# Fitting a minibinder to a PepSY-like protein

The surface this binder covers is mostly β-sheet, with a small hydrophobic patch among many acidic side chains and a helix nearby. It belongs to a PepSY-like domain-containing protein from Alistipes, and the binder is a three-helix miniprotein of 67 residues. All structures here are computer models, and all binding effects are predicted from them, not measured.

Target sequence: MKKLLFWLLALVSAAAMQACDDHDDDRHLLPHQLPQAVTEFIAQQYPGSRIIGGERERNPLYVLEVDIVDGTALREVRFDAADRWVQTKTEILLSEVPPVVLDALRASQYGTWRIDEVDHYASPAREWYRFELDDPVSGREAEVDMLPDGTLI

Starting binder: EDGVDLQPARRAIFEALVAIGSDEALASYIRIRKYYRRLPRRPTRRQKRLAALRALRRLLAETQRRQ

Here is the predicted structure of the unmutated complex.
Amino acid sequence: MKKLLFWLLALVSAAAMQACDDHDDDRHLLPHQLPQAVTEFIAQQYPGSRIIGGERERNPLYVLEVDIVDGTALREVRFDAADRWVQTKTEILLSEVPPVVLDALRASQYGTWRIDEVDHYASPAREWYRFELDDPVSGREAEVDMLPDGTLI
Amino acid sequence: EDGVDLQPARRAIFEALVAIGSDEALASYIRIRKYYRRLPRRPTRRQKRLAALRALRRLLAETQRRQ
Repeated sequence: MKKLLFWLLALVSAAAMQACDDHDDDRHLLPHQLPQAVTEFIAQQYPGSRIIGGERERNPLYVLEVDIVDGTALREVRFDAADRWVQTKTEILLSEVPPVVLDALRASQYGTWRIDEVDHYASPAREWYRFELDDPVSGREAEVDMLPDGTLI
Repeated sequence: EDGVDLQPARRAIFEALVAIGSDEALASYIRIRKYYRRLPRRPTRRQKRLAALRALRRLLAETQRRQ
């Protein structure tokens, strides 16, 4: 059992590095390959940030996702086909979530669920927190969006 | 509990890589994070996050040796 798990984890890690390289080359953009409007927006909105790279996406909301390091924040800055800003996802810790949001989550139907991840989102219209949740009883998974005042969306 | 506990360890790895200042290492960090995030539902989210953390720890160790 443990020897098999060790081999599975080692194999997945090696495959992850190779698979990412193979697939990332098809969609990956180096910083100098990004549209000027995109790099100018990032420089203005996130002054002092470092653009690490970008990826072409196929989804209804955005077609370009740019990865930046902004101090201690890792952000995914997303743009539509017209190079207009759509939203920014920032990786955060649970300790960085406003207490009113956490209290509301714990008071909701998800109060006993495990929080696997939380991210902060900003868009022209609003900001919100997205929780990736796991029910330890049923094994069900959910994504729950909450406004900064604790309202579930 | 594993998802919550693993986020501070992941953040510590990220912050160490930022302090080193290697864009190549940060790009690798991002690729590893996205690879495990995009895996199908098997294995579980917990298993994926643990495997990702091990890969990120190896990345940090390799990056530090090259300094």

Each round makes substitutions in the best design so far and is compared with it. Only improvements are carried forward.

## Round 1

Q: Binder Tyr29, in helix 2, rests against target Leu74. Is Tyr29Leu predicted to be beneficial, detrimental or neutral?

A: Strongly detrimental. The binder can no longer be placed reliably on the target. Leucine is still hydrophobic, so the ring's size or shape probably matters.

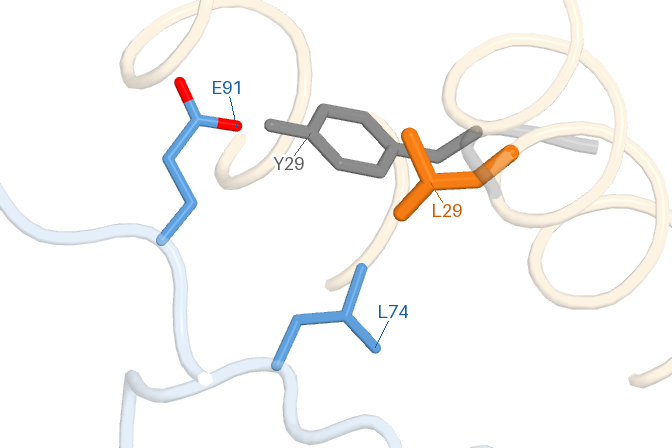
Tyr29Leu, with the old side chain in gray, the new one in orange, and target Leu74 and Glu91 in blue. Only one of the repeated predictions is pictured each time, with dashes for its possible hydrogen bonds; the description keeps to bonds found in a majority of the models.

## Round 2

Q: Binder Ile30, in helix 2, nestles among target Ile52, Asp67 and Leu74. Does Ile30Leu compromise predicted recognition?

A: Yes, severely. Leucine keeps Asp67 and Leu74 but loses Ile52, and the binder shifts. This spot seems to suit isoleucine's branching.

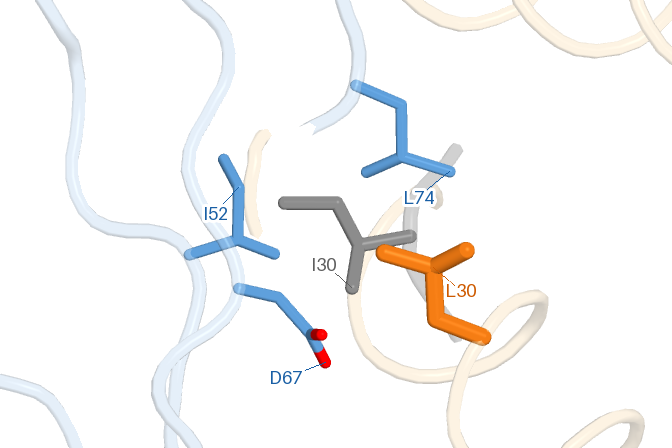
Ile30Leu beside target Ile52, Asp67 and Leu74.

## Round 3

Q: Binder Arg49, in helix 3, touches target Asp116 and forms salt bridges with Glu117 and Glu132. Tighter or looser predicted binding after Arg49Asp?

A: Tighter, so Asp49 is kept. The salt bridges disappear and the aspartate sits near the like-charged target Asp116, so the contacts do not explain the gain.

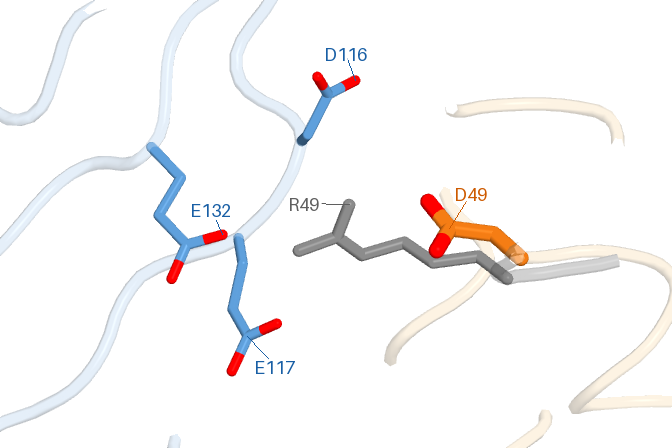
Arg49Asp with target Asp116, Glu117 and Glu132.

## Round 4

Q: Binder Arg45, in helix 3, pairs with target Asp116 and Glu141. Does Arg45Tyr affect modelled binding?

A: It doesn't appear to. Tyrosine lies against target Asp116 and hydrogen-bonds to Glu132, while its backbone bonds to Glu141, perhaps offsetting the lost charge pairing.

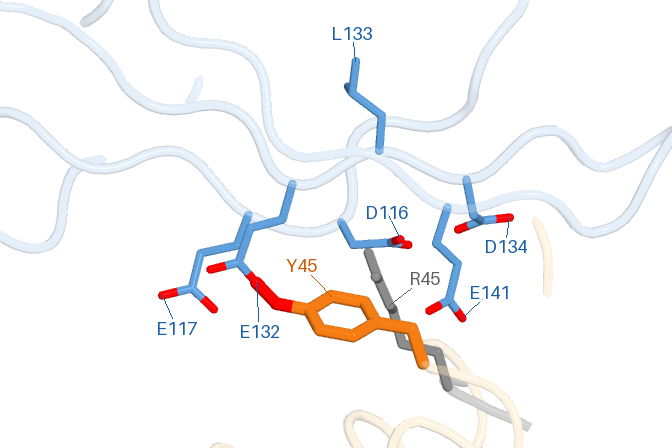
Arg45Tyr near target Asp116, Glu132 and Glu141.

## Round 5

Q: Binder Arg37, in helix 2, pairs with target Glu76 but lies near the positive Lys89. How is predicted binding affected by Arg37Lys?

A: Positively, and Lys37 is kept. The binder shifts, and lysine pairs with target Glu117 and Glu132. Trading a repulsive neighbour for these acids may explain the gain.

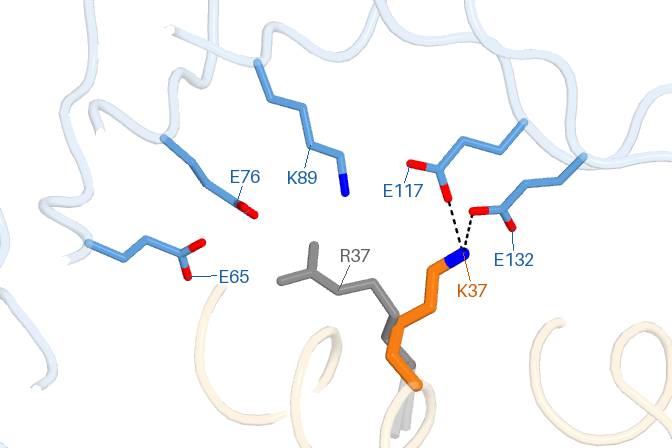
Arg37Lys among target Glu76, Lys89, Glu117 and Glu132.

## Round 6

Q: The backbone of binder Asp2 hydrogen-bonds to target Arg114, while binder Pro43 (loop) and Arg58 (helix 3) have no lasting partners. Which prediction fits Asp2Thr/Pro43Trp/Arg58Gln: beneficial, detrimental or neutral?

A: Neutral. Thr2 only grazes target Arg114, and Trp43 and Gln58 find no stable contact, suggesting that these positions are peripheral.

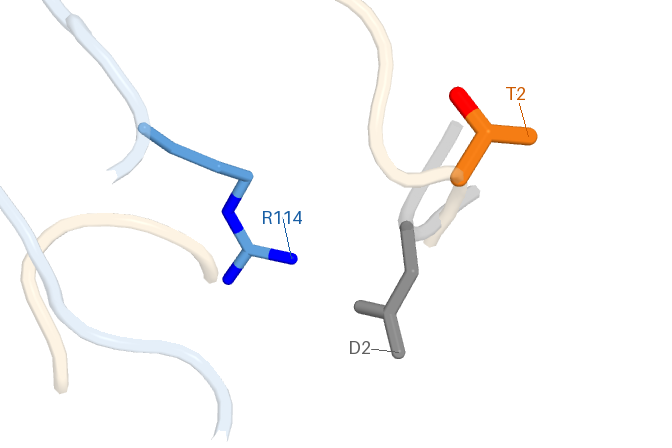
Asp2Thr beside target Arg114.

## Round 7

Q: Binder Phe14, in helix 1, covers target Val69, Thr72, Ala73 and Leu74. Binder Val18, a turn along, skims target Arg50, Val69 and Gly71, and binder Arg31, in helix 2, skims target Gln18 and Cys20. Does Phe14Trp/Val18Leu/Arg31Tyr compromise recognition?

A: No, predicted recognition is about the same. The binder shifts, with Trp14 still on target Val69 and Leu74, Leu18 on target Thr72, and Tyr31 on target Asp24 and His28. Gains and losses may cancel.

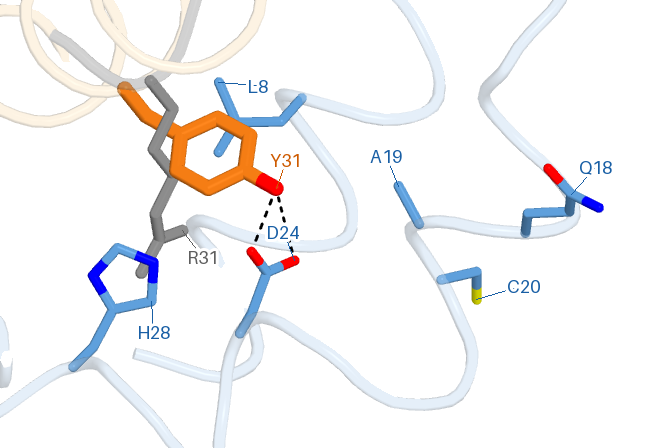
Arg31Tyr with target Gln18, Cys20, Asp24 and His28.

## Round 8

Q: Binder Gln7, in helix 1, touches target Leu94 and hydrogen-bonds to the backbone of Ile115. Tighter or looser modelled binding after Gln7Leu?

A: Neither, really. Leucine lies against target Leu93, Leu94 and Glu117, plausibly an even trade of a hydrogen bond for packing.

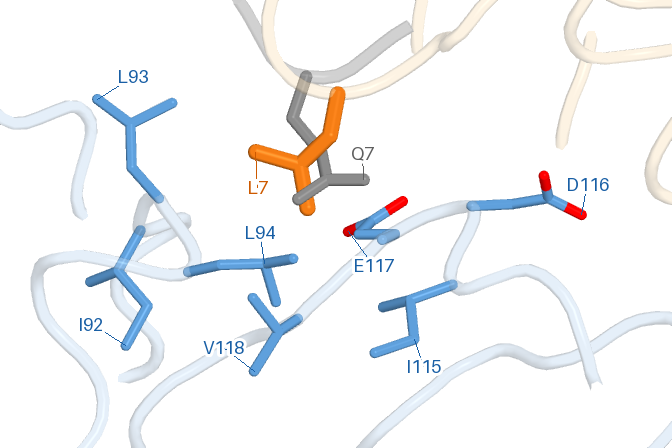
Gln7Leu near target Leu93, Leu94, Ile115 and Glu117.

## Round 9

Q: Binder Tyr35, in helix 2, has no persistent target contact at this stage. Does Tyr35Phe affect binding?

A: It seems to: predicted binding weakens. Phenylalanine finds no partner either. Contacts along binder helix 1 rearrange, but the cause remains unclear.

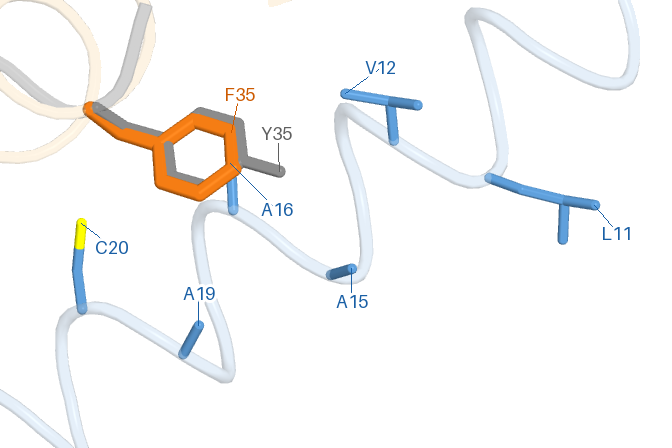
Tyr35Phe with target Ala15, Ala16, Ala19 and Cys20.

## Round 10

Q: Binder Arg33, in helix 2, forms salt bridges with target Glu91 and Glu117. How is predicted binding affected by Arg33Asn?

A: It isn't, really. Asparagine just brushes target Leu74 and Glu91. The binder shifts, and new contacts, such as its Pro8 against target Leu93, may compensate.

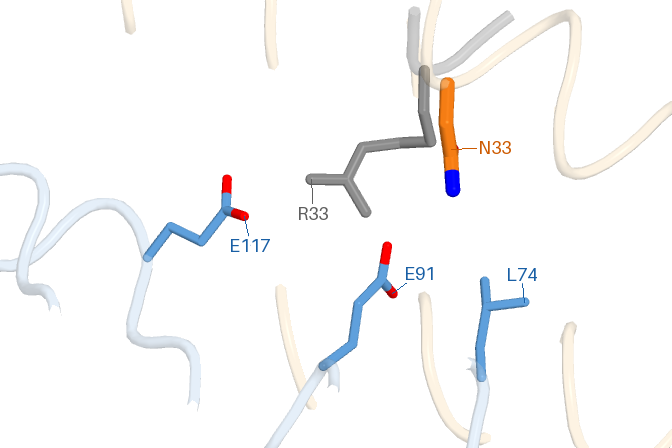
Arg33Asn beside target Leu74, Glu91 and Glu117.

## Round 11

Q: Binder Tyr29 still leans on target Leu74. Is Tyr29Glu computed to be beneficial, detrimental or neutral?

A: Highly detrimental. Glutamate holds no lasting contact, and the binder moves. A negative charge is probably a poor match for a leucine surrounded by acids, and glutamate, like leucine in round 1, lacks a ring.

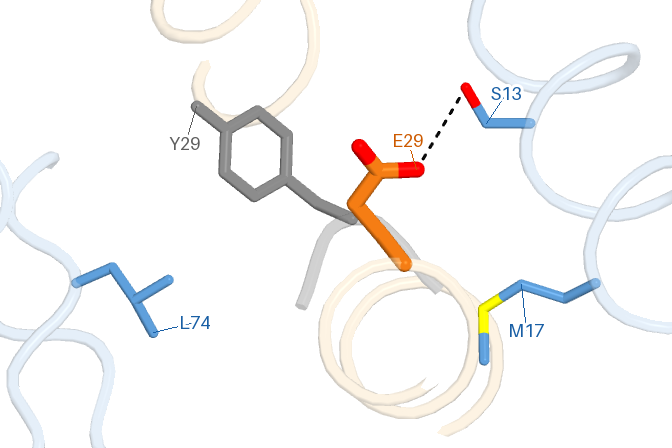
Tyr29Glu with target Ser13, Met17 and Leu74.

## Round 12

Q: Binder Ser28, in helix 2, has no regular partner on the target. Does Ser28Val compromise recognition?

A: No, modelled recognition is essentially unaffected. Valine reaches Leu5, Leu8 and Leu9 near the target's N-terminus, but this hydrophobic contact apparently adds little.

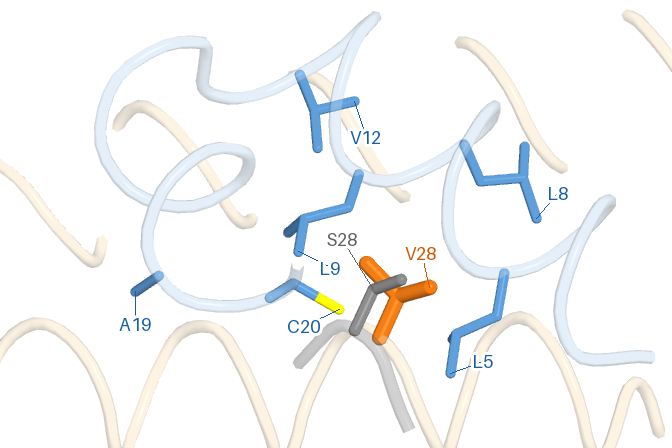
Ser28Val near target Leu5, Leu8 and Leu9.

## Round 13

Q: Binder Leu6, in helix 1, sits against target Asp116. Tighter or looser predicted binding after Leu6Phe?

A: Looser. Phenylalanine loses that contact, and binder Arg10 loses its hydrogen bond to the backbone of target Asp116. The ring may be too bulky here.

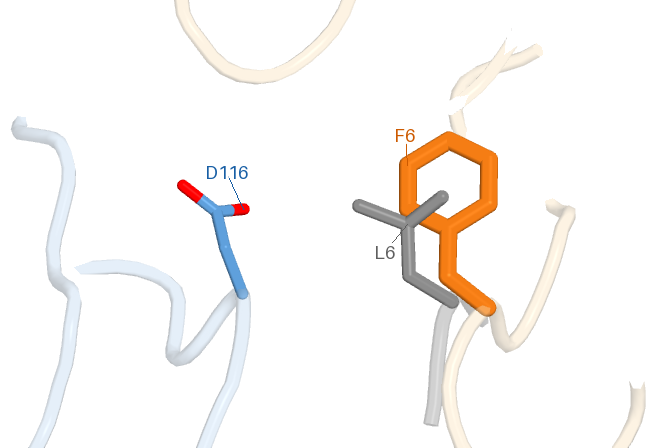
Leu6Phe beside target Asp116.

## Round 14

Q: Binder Gln7 contacts target Leu94 and Ile115, binder Tyr29 meets target Leu74, and the binder's loop residue Arg41 grazes target Glu141. Does Gln7Ile/Tyr29Phe/Arg41Gly affect binding?

A: It seems to: predicted binding improves, and all three are kept. Ile7 spreads across target Leu93, Leu94, Ile115, Asp116 and Glu117, Phe29 stays on target Leu74, and Gly41 has no stable partner. Broader packing at position 7 may help, though leucine there is neutral and no single substitution can take the credit. Position 29 appears to need its ring more than its hydroxyl.

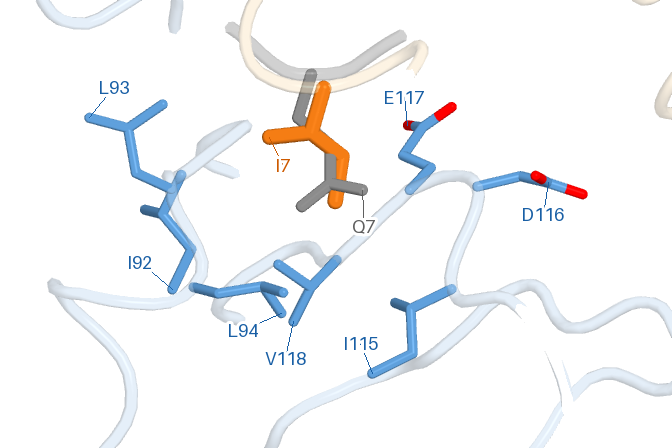
Gln7Ile among target Leu93, Leu94, Ile115, Asp116 and Glu117.

## Round 15

Q: Binder Asp23, early in helix 2, forms a salt bridge with target Arg50. How is computed binding affected by Asp23Asn?

A: Hardly at all. Asparagine hydrogen-bonds to the same arginine, suggesting that the charge is dispensable.

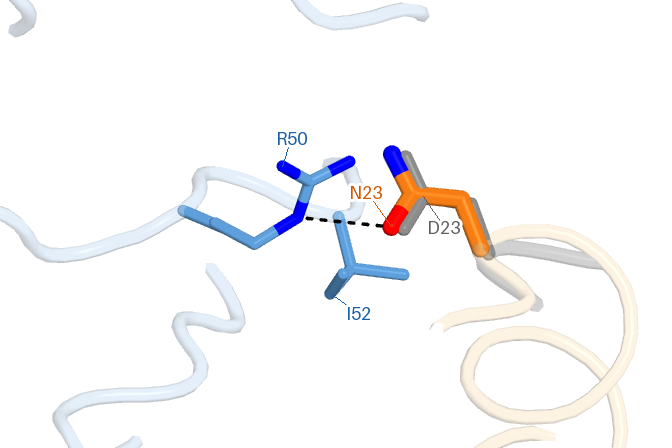
Asp23Asn with target Arg50 and Ile52.

## Round 16

Q: Binder Ala55, in helix 3, makes no consistent target contact. Choose a predicted effect for Ala55Leu: beneficial, detrimental or neutral?

A: Neutral. Leucine reaches target Met17, but as in round 12, extra packing on the N-terminal region seems to count for little.

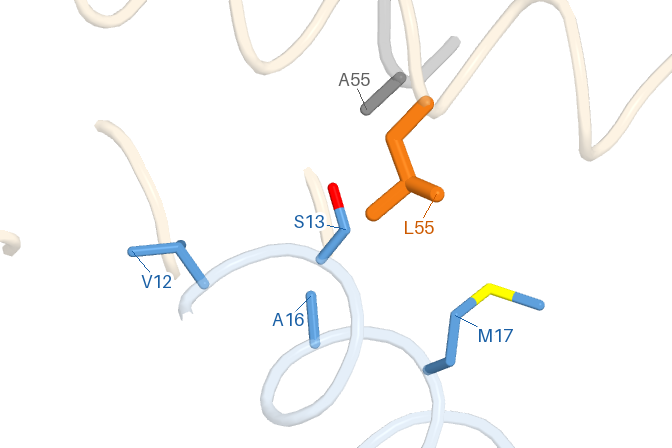
Ala55Leu near target Val12, Ser13, Ala16 and Met17.

## Round 17

Q: Binder Thr44, in the loop before helix 3, rests on target Glu141. Does Thr44Ser compromise recognition?

A: No, predicted recognition holds. Serine scarcely reaches that glutamate, so threonine's extra methyl group probably contributes little.

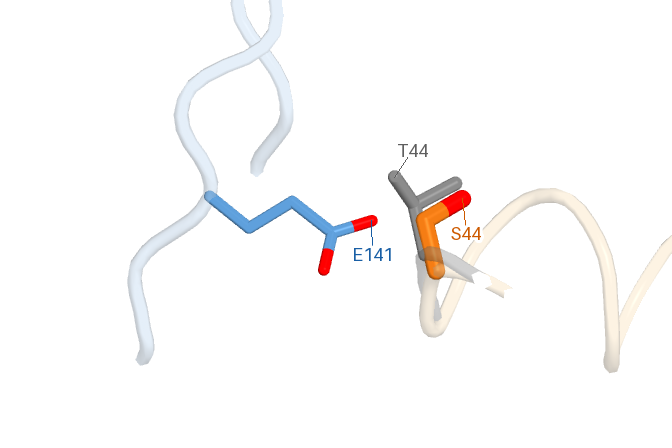
Thr44Ser beside target Glu141.

## Round 18

Q: Binder Arg11, in helix 1, pairs with target Glu96, lies along Leu93 and hydrogen-bonds to the backbone of Glu91. Tighter or looser modelled binding after Arg11His?

A: Neither, really. Histidine retains only the contact with target Leu93. The lost polar bonds may be worth little because water competes for them.

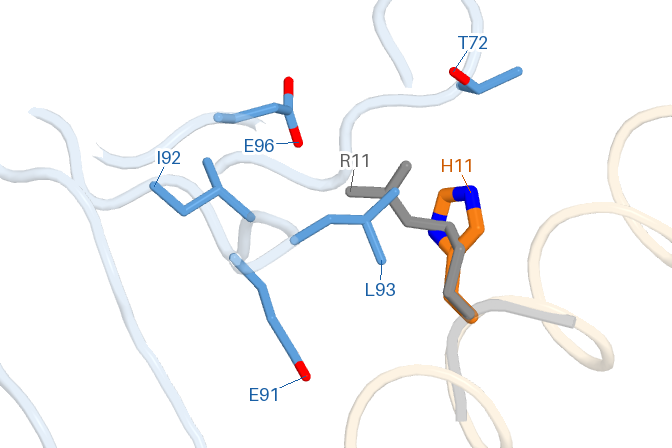
Arg11His with target Glu91, Leu93 and Glu96.

## Round 19

Q: Binder Asp23 pairs with target Arg50, binder Tyr35 now touches target Ala15, and binder Ala55 lacks a partner. Does Asp23Ala/Tyr35Arg/Ala55Ser affect predicted binding?

A: It doesn't appear to. Ala23 only skims target Arg50, and neither Arg35 nor Ser55 settles on the target. The salt bridge again looks optional. The contacts do not reveal why position 35 accepts arginine in this combination but not phenylalanine in round 9.

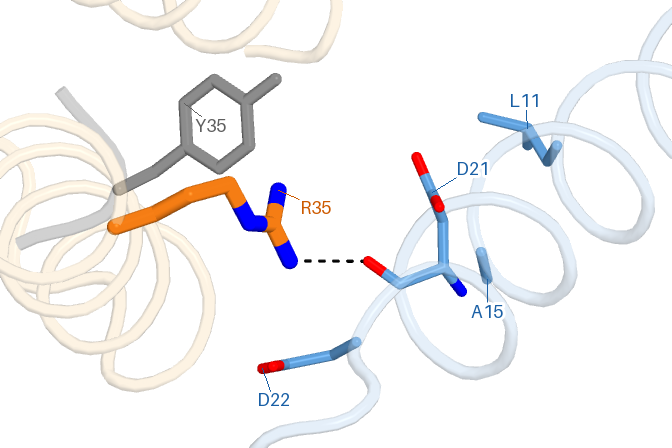
Tyr35Arg near target Leu11, Ala15, Asp21 and Asp22.

## The best design

The best design overall comes from round 14. It carries Gln7Ile/Tyr29Phe/Arg37Lys/Arg41Gly/Arg49Asp, has a confidently modelled interface, and is predicted to bind far better than the start.

Its sequence: EDGVDLIPARRAIFEALVAIGSDEALASFIRIRKYYKRLPGRPTRRQKDLAALRALRRLLAETQRRQ

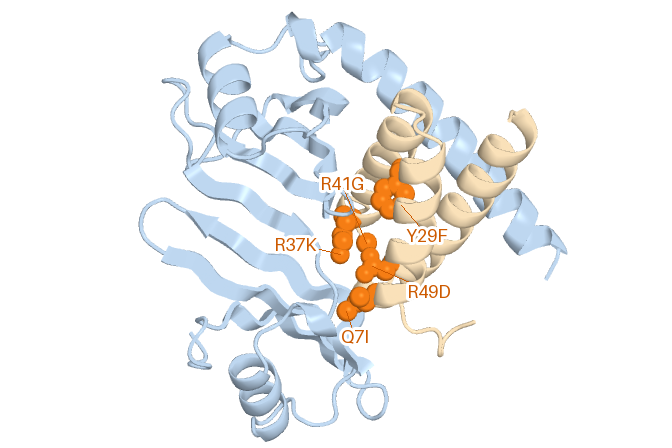
The whole final complex, with the target in pale blue, the binder in pale orange, and side chains that differ from the start as orange spheres.

## What this target wants

The predictions favor a closely fitted hydrophobic core over target Ile52, Val69 and Leu74. That means an aromatic ring at binder position 29 and isoleucine at 30, with binder Phe14 and Leu26 completing the patch. On helix 1 they favor leucine over phenylalanine at 6, and isoleucine at 7 fits well, though it is tested only in combination.

Around the core, basic binder residues meet the target's acids. The models prefer lysine to arginine at 37, where it reaches target Glu117 and Glu132. Charge matching alone is an unreliable guide, however: aspartate outranks arginine at 49, and the salt bridges of binder positions 11, 23, 33 and 45 can each be given up with little predicted change.

The predictions argue most strongly against leucine or glutamate at 29 and leucine at 30, and also against phenylalanine at 6 or 35. They show no reward for adding hydrophobic contact with the target's N-terminal region.